# A helical minibinder against a Bacillota phage tail protein

The target is a phage tail protein from Bacillota, or possibly one domain of it: MAIAGFNGSVKIGAATTVSDIENWSLDIEAETLESNPFDGNGWRSAVAGIKGWSGSFEGTWKVSADTTGQKALQDALLAGTTLELRFYTNVTNYYSGTAYLTSMNVETPADDLVRITFDFQGTGALAYT

The starting design is a 68-residue minibinder: SEEAERESERNSKESKALSDKVLKKIEAAGGDSKERARLELENAQILQNNSNKQKAVAEREKARRAAQ

All structures and binding effects here are computed rather than measured, and may be mistaken.

## The edges of the site and the contacts with target Q74

Round 1 tries L18K in the binder's first helix, where the leucine makes no steady contact with the target. Predicted binding drops, and the starting sequence remains the working design. The variant has no reliably modelled pose. No lost contact explains this, though the leucine may help support the binder's own fold.

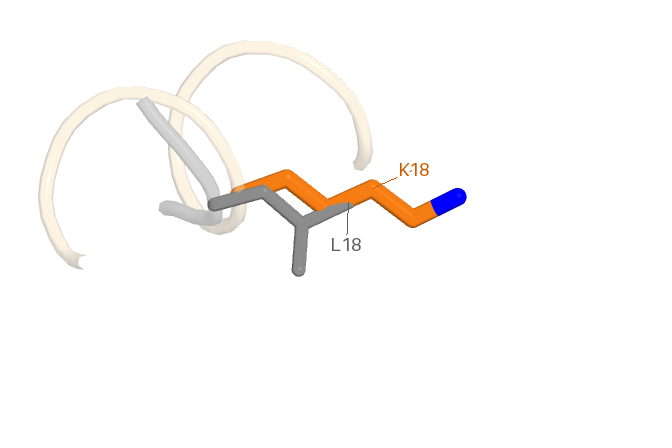
Binder substitution L18K, with no target residue near enough to draw; in the close-ups, old side chains are gray, new ones orange and target residues blue. Here and below, any dashes link polar atoms that lie close in one sampled model; the text follows the consensus of the predictions, so the two can differ.

Round 2 makes N50F/K53A in the second helix. N50 rests against target L78, while K53 has no lasting contact. With the pair introduced, predicted affinity rises, and both substitutions enter the working design. F50 lies against target L77 as well as L78, and A53 stays clear. An aromatic ring plausibly suits these leucines better than a polar amide does, but the two changes are not tested separately.

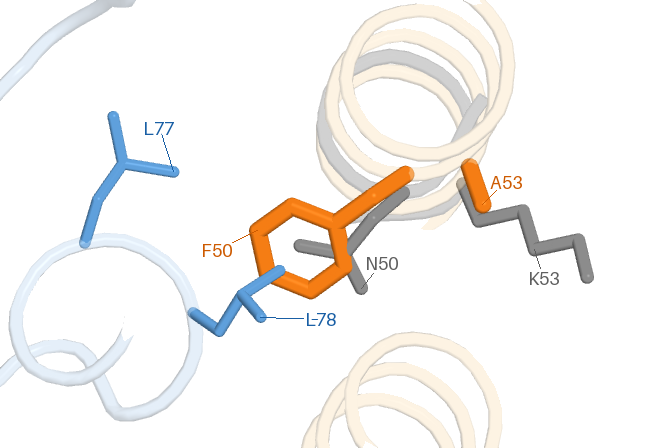
N50F/K53A, with target L77 and L78.

Round 3 brings E40W/N43V. Binder E40 packs against target W61 and V114, and N43 hydrogen-bonds to target Q74. This is predicted to be a far weaker binder than the working design, and it is set aside. No dependable pose emerges. Valine cannot make the asparagine's hydrogen bond, and tryptophan may be too large beside W61; either could be responsible.

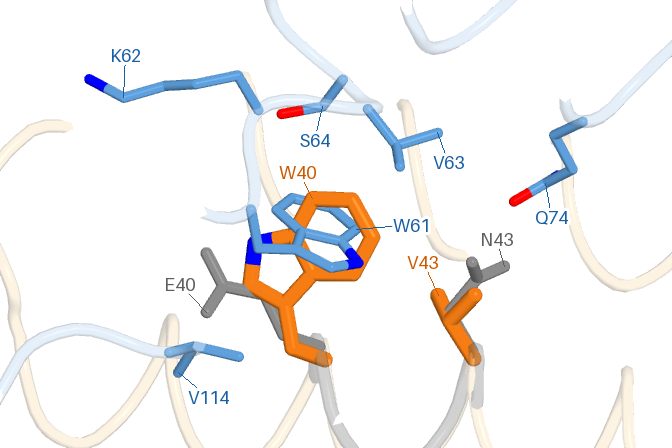
E40W/N43V laid onto the earlier design's pose, with target W61, S64, Q74 and V114 among the residues drawn.

Round 4 is S19G, at a first-helix serine that also hydrogen-bonds to target Q74. This variant may well bind far less tightly, according to the model, and is not kept. Its placement on the target is uncertain. Glycine removes the hydroxyl and tends to loosen helices, so both the bond and the backbone that presents it probably suffer.

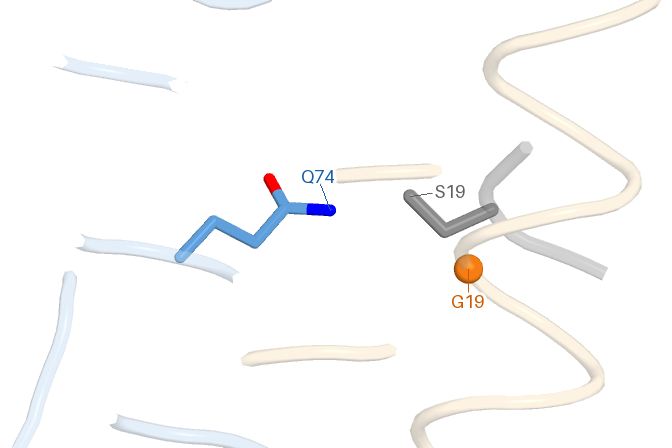
S19G, with target Q74.

Round 5 makes K25Q, at a first-helix position with no stable target contact. The variant is expected to bind more tightly, and Q25 joins F50 and A53 in the working design. The glutamine does not engage the target either, so the contacts leave the gain unexplained.

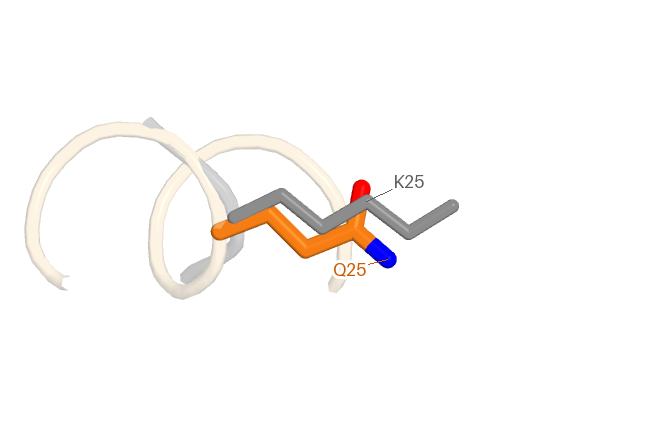
K25Q, with no target residue close enough to show.

## Target S64 and the helix from K71 to L78

Round 6 tries E27H/L47F. Binder E27 lies against target S64 and hydrogen-bonds to it, while L47 packs on target Q74, L78 and M104. Computed binding drops sharply, and the pair is discarded. The model cannot settle on a pose. Histidine may miss the serine, or phenylalanine may crowd a space that leucine already fills.

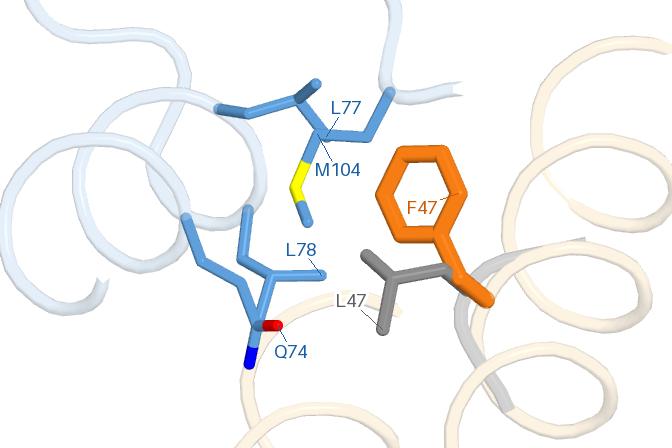
L47F laid onto the earlier design's pose, with target Q74, L77, L78 and M104.

Round 7 makes E27D/N43E, changing the binder's hydrogen-bond partners for target S64 and Q74, respectively. With these in place, predicted affinity falls a long way, and neither is kept. There is no trustworthy pose to inspect. Aspartate has a shorter reach than glutamate, while E43 adds both length and charge where a neutral amide sat. The blame cannot be divided between them.

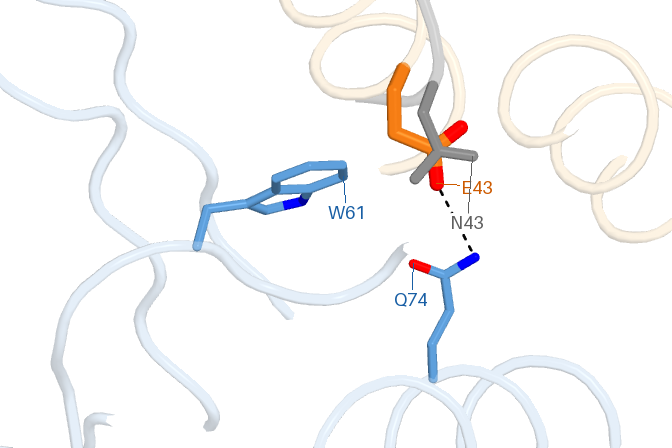
N43E, with target W61 and Q74.

Round 8 is F50Y, at the binder ring that covers target L77 and L78. The model makes this a much weaker binder, so phenylalanine stays. The variant has no convincing pose. Its only addition is a hydroxyl, which may be crowded or left without a polar partner among the leucines.

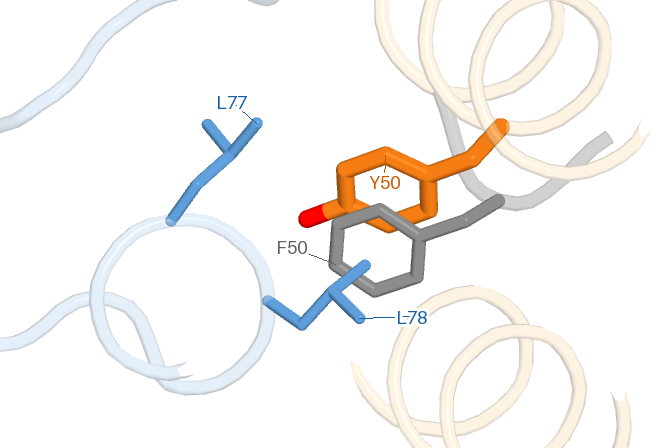
F50Y, with target L77 and L78.

Round 9 returns to L18K, now alongside Q25, F50 and A53; binder L18 still has no steady hold on the target. The variant may well bind far less tightly, by prediction, and L18 is retained. The lysine makes no steady target contact either. Losing on both backgrounds suggests a role for the leucine within the binder, though the interface contacts cannot show one.

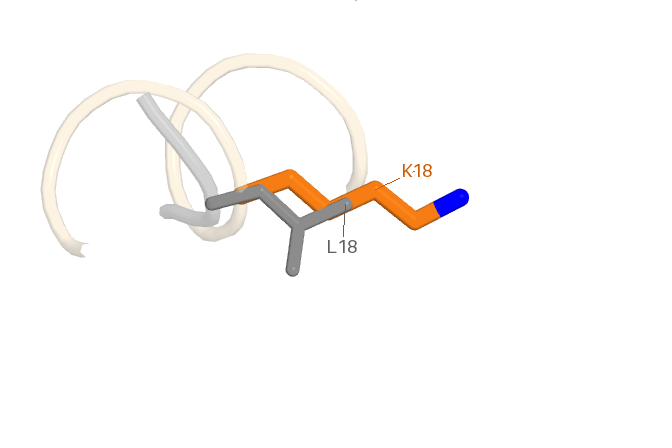
L18K on the updated design, with no target residue within drawing range.

Round 10 combines K16I/L47N. Binder K16 forms a salt bridge with target D75 while lying near the like-charged K71, and L47 sits against target Q74, L78 and M104. The variant is expected to bind much less tightly and is dropped. It cannot be placed with confidence. Isoleucine gives up the salt bridge and asparagine brings a polar group to a largely greasy patch, and either could account for the loss.

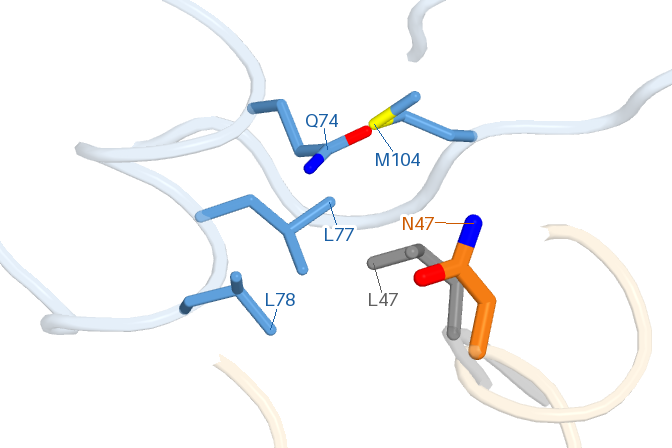
L47N laid onto the earlier design's pose, with target Q74, L77, L78 and M104.

Round 11 tries K16H alone, at the same lysine between target D75 and K71. Binding drops in the model, and K16 stays. The histidine hydrogen-bonds to D75 and packs against target L78. It is mostly neutral, so the inference is that charge pairing with D75 is worth more than these new contacts, even with K71 nearby.

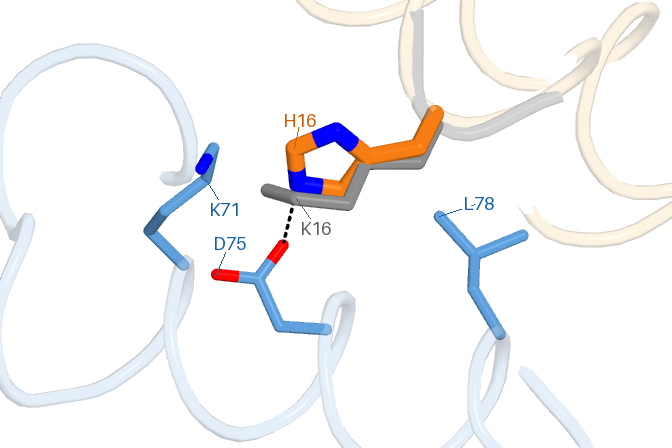
K16H, with target K71, D75 and L78.

## The target's strands, its loops and the adjoining helix

Round 12 makes A44L, where a second-helix alanine packs against target V106. With leucine introduced, computed affinity falls steeply, and the alanine is kept. L44 still touches V106 but finds no new partner. Probably the two surfaces are already close here, and extra bulk holds them apart.

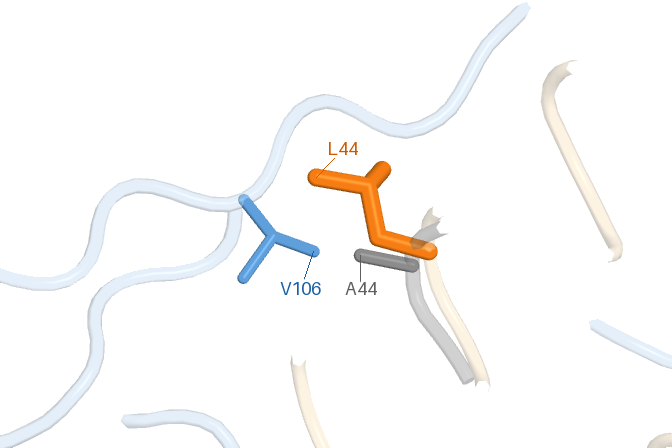
A44L, with target V106.

Round 13 brings D20K/N43R. Binder D20 forms a salt bridge with target K71 and lies near the like-charged D75; N43 hydrogen-bonds to target Q74. This binder is predicted to be far weaker and is not carried forward. No reliable pose is found. Lysine at 20 would turn attraction to K71 into repulsion, and arginine is much longer than asparagine, but this round cannot separate the effects.

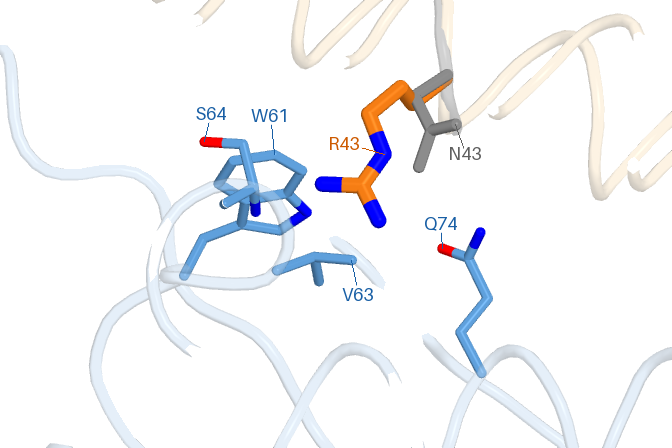
N43R laid onto the earlier design's pose, with target W61, V63, S64 and Q74.

Round 14 is E40L/L41Q. Binder E40 lies on target W61 and V114, and L41 on target T108. The variant may well bind about as tightly, the model suggests, and the working design is unchanged. L40 keeps both of the glutamate's partners, but Q41 lets go of T108. Elsewhere, binder I26 loses target S64 and binder A44 loses target V106. A gain at one position could be masking a cost at the other.

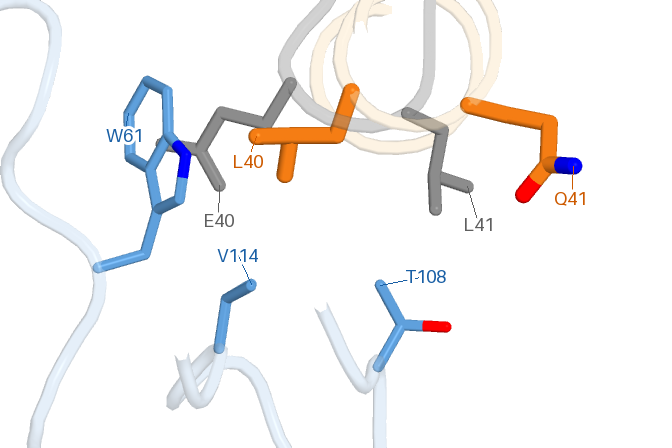
E40L/L41Q, with target W61, T108 and V114.

Round 15 tests N43R by itself, replacing the binder asparagine bonded to target Q74. The variant is expected to bind far less tightly, so N43 remains. Arginine keeps the Q74 hydrogen bond and adds a salt bridge to target D75, but the pose shifts. Binder Q48 now touches target N105 and hydrogen-bonds to the backbone of V106, and binder S51 meets target S103. Meanwhile, binder S12 loses its hydrogen bond to the target's L78 backbone, and binder K16 leaves D75 and K71.

The long side chain appears to win its salt bridge at the expense of the first helix's contacts. Together with the valine and glutamate variants, this suggests that position 43 needs a compact, neutral hydrogen-bonding group.

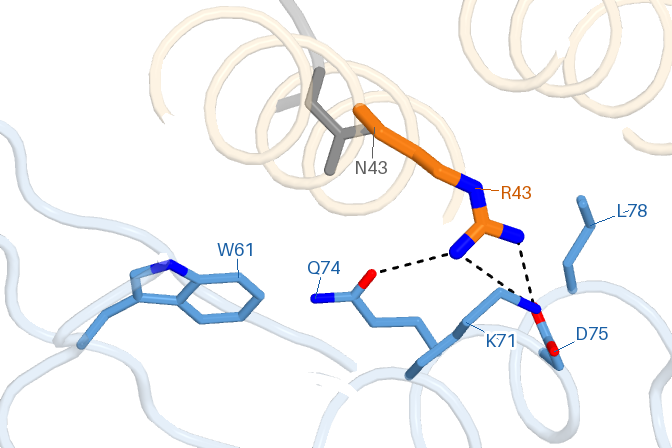
N43R, with target W61, K71, Q74, D75 and L78.

## The L78 and W61 patches

Round 16 tries F50M, at the binder phenylalanine lying on target L77 and L78. Modelled binding drops heavily, and F50 is retained. The variant has no well-defined pose. Methionine is hydrophobic but flexible, so, taken with the tyrosine result, the site seems to prefer a rigid and wholly nonpolar ring.

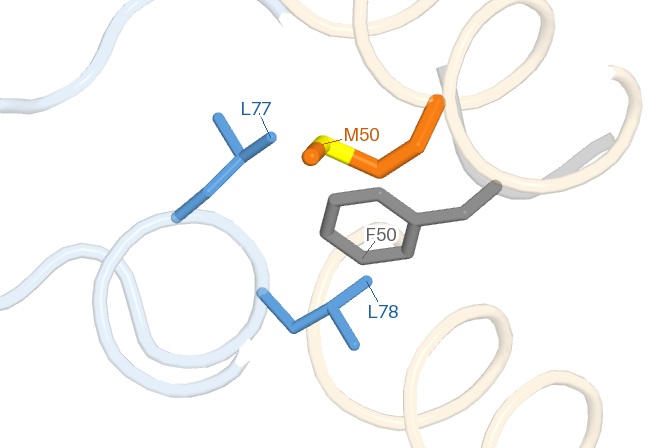
F50M, with target L77 and L78.

Round 17 makes I26V, where a first-helix isoleucine packs against target W61 and S64. With valine in place, predicted affinity holds about steady, and the working design keeps I26. V26 touches the same residues, so isoleucine's extra carbon apparently contributes little.

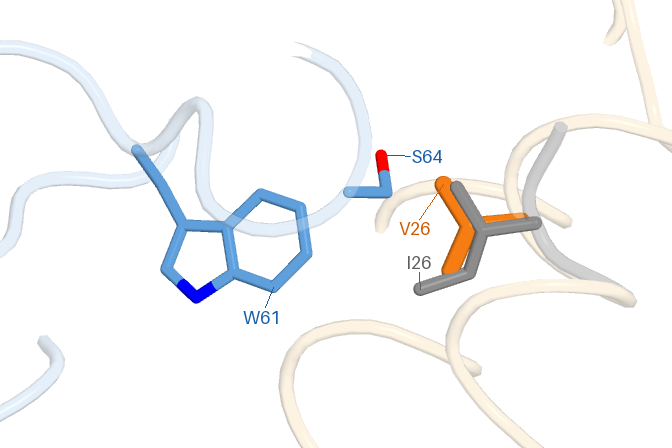
I26V, with target W61 and S64.

Round 18 is E40V, at the binder glutamate that rests on target W61 and V114. This is a stronger binder in the prediction, and V40 enters the working design. Valine stays against W61 but no longer reaches V114. The likely benefit is a small nonpolar group on the tryptophan in place of a charge that is costly to bury. Leucine and tryptophan brought no gain here, but each came with a second substitution, so a size limit is only tentative.

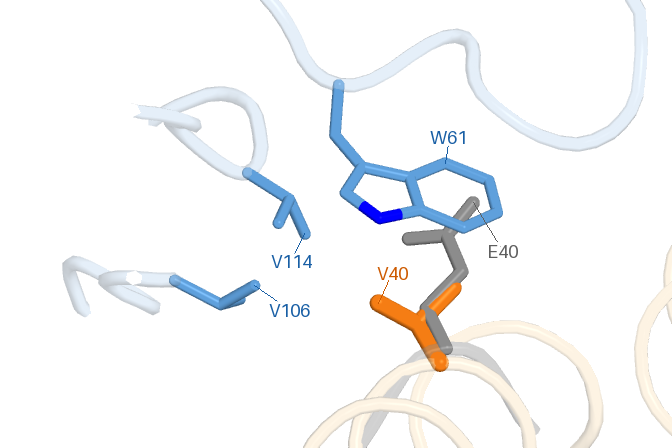
E40V, with target W61, V106 and V114.

## The whole interface

The best design overall carries K25Q/E40V/N50F/K53A. It is predicted to bind far better than the starting design, with a confidently modelled interface.

Its sequence is: SEEAERESERNSKESKALSDKVLKQIEAAGGDSKERARLVLENAQILQNFSNAQKAVAEREKARRAAQ

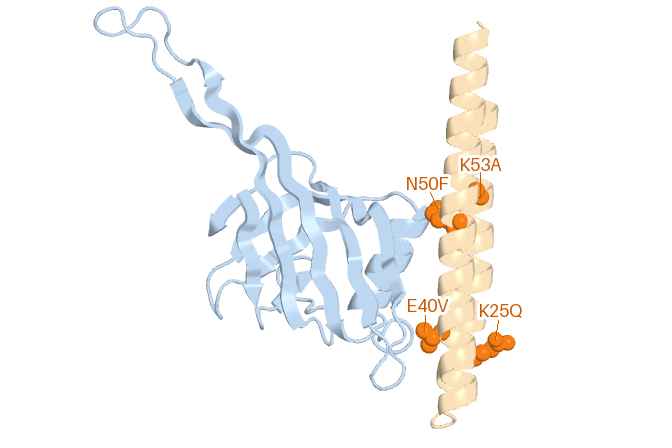
The final complex, with the target in pale blue, the binder in pale orange and side chains that differ from the start as orange spheres.

The predictions favor a binder that covers the nonpolar patches at target W61 and L78 and makes well-fitted polar contacts between them. At W61, that means aliphatic side chains: binder L23, never varied, isoleucine or valine at 26, and valine at 40. At L78, they favor phenylalanine at 50 over tyrosine or methionine, beside leucine at 47, although L47 was changed only in pairs. Binder position 44 is best left small against target V106, with L41 resting on target T108.

Among the polar contacts, the predictions favor binder S19 and N43 as hydrogen-bond partners for target Q74, and a positive charge at 16 for target D75. The final model also keeps binder D20 paired with target K71, E27 bonded to target S64, and S12 bonded to the target's L78 backbone. The support for these is thinner, since D20 and E27 changed only in pairs and S12 not at all.

The changes to avoid, on these predictions, are glycine at 19, a long charged side chain at 43 and added bulk at 44. Positions without target contacts also deserve care, since the model prefers leucine to lysine at 18 and glutamine to lysine at 25.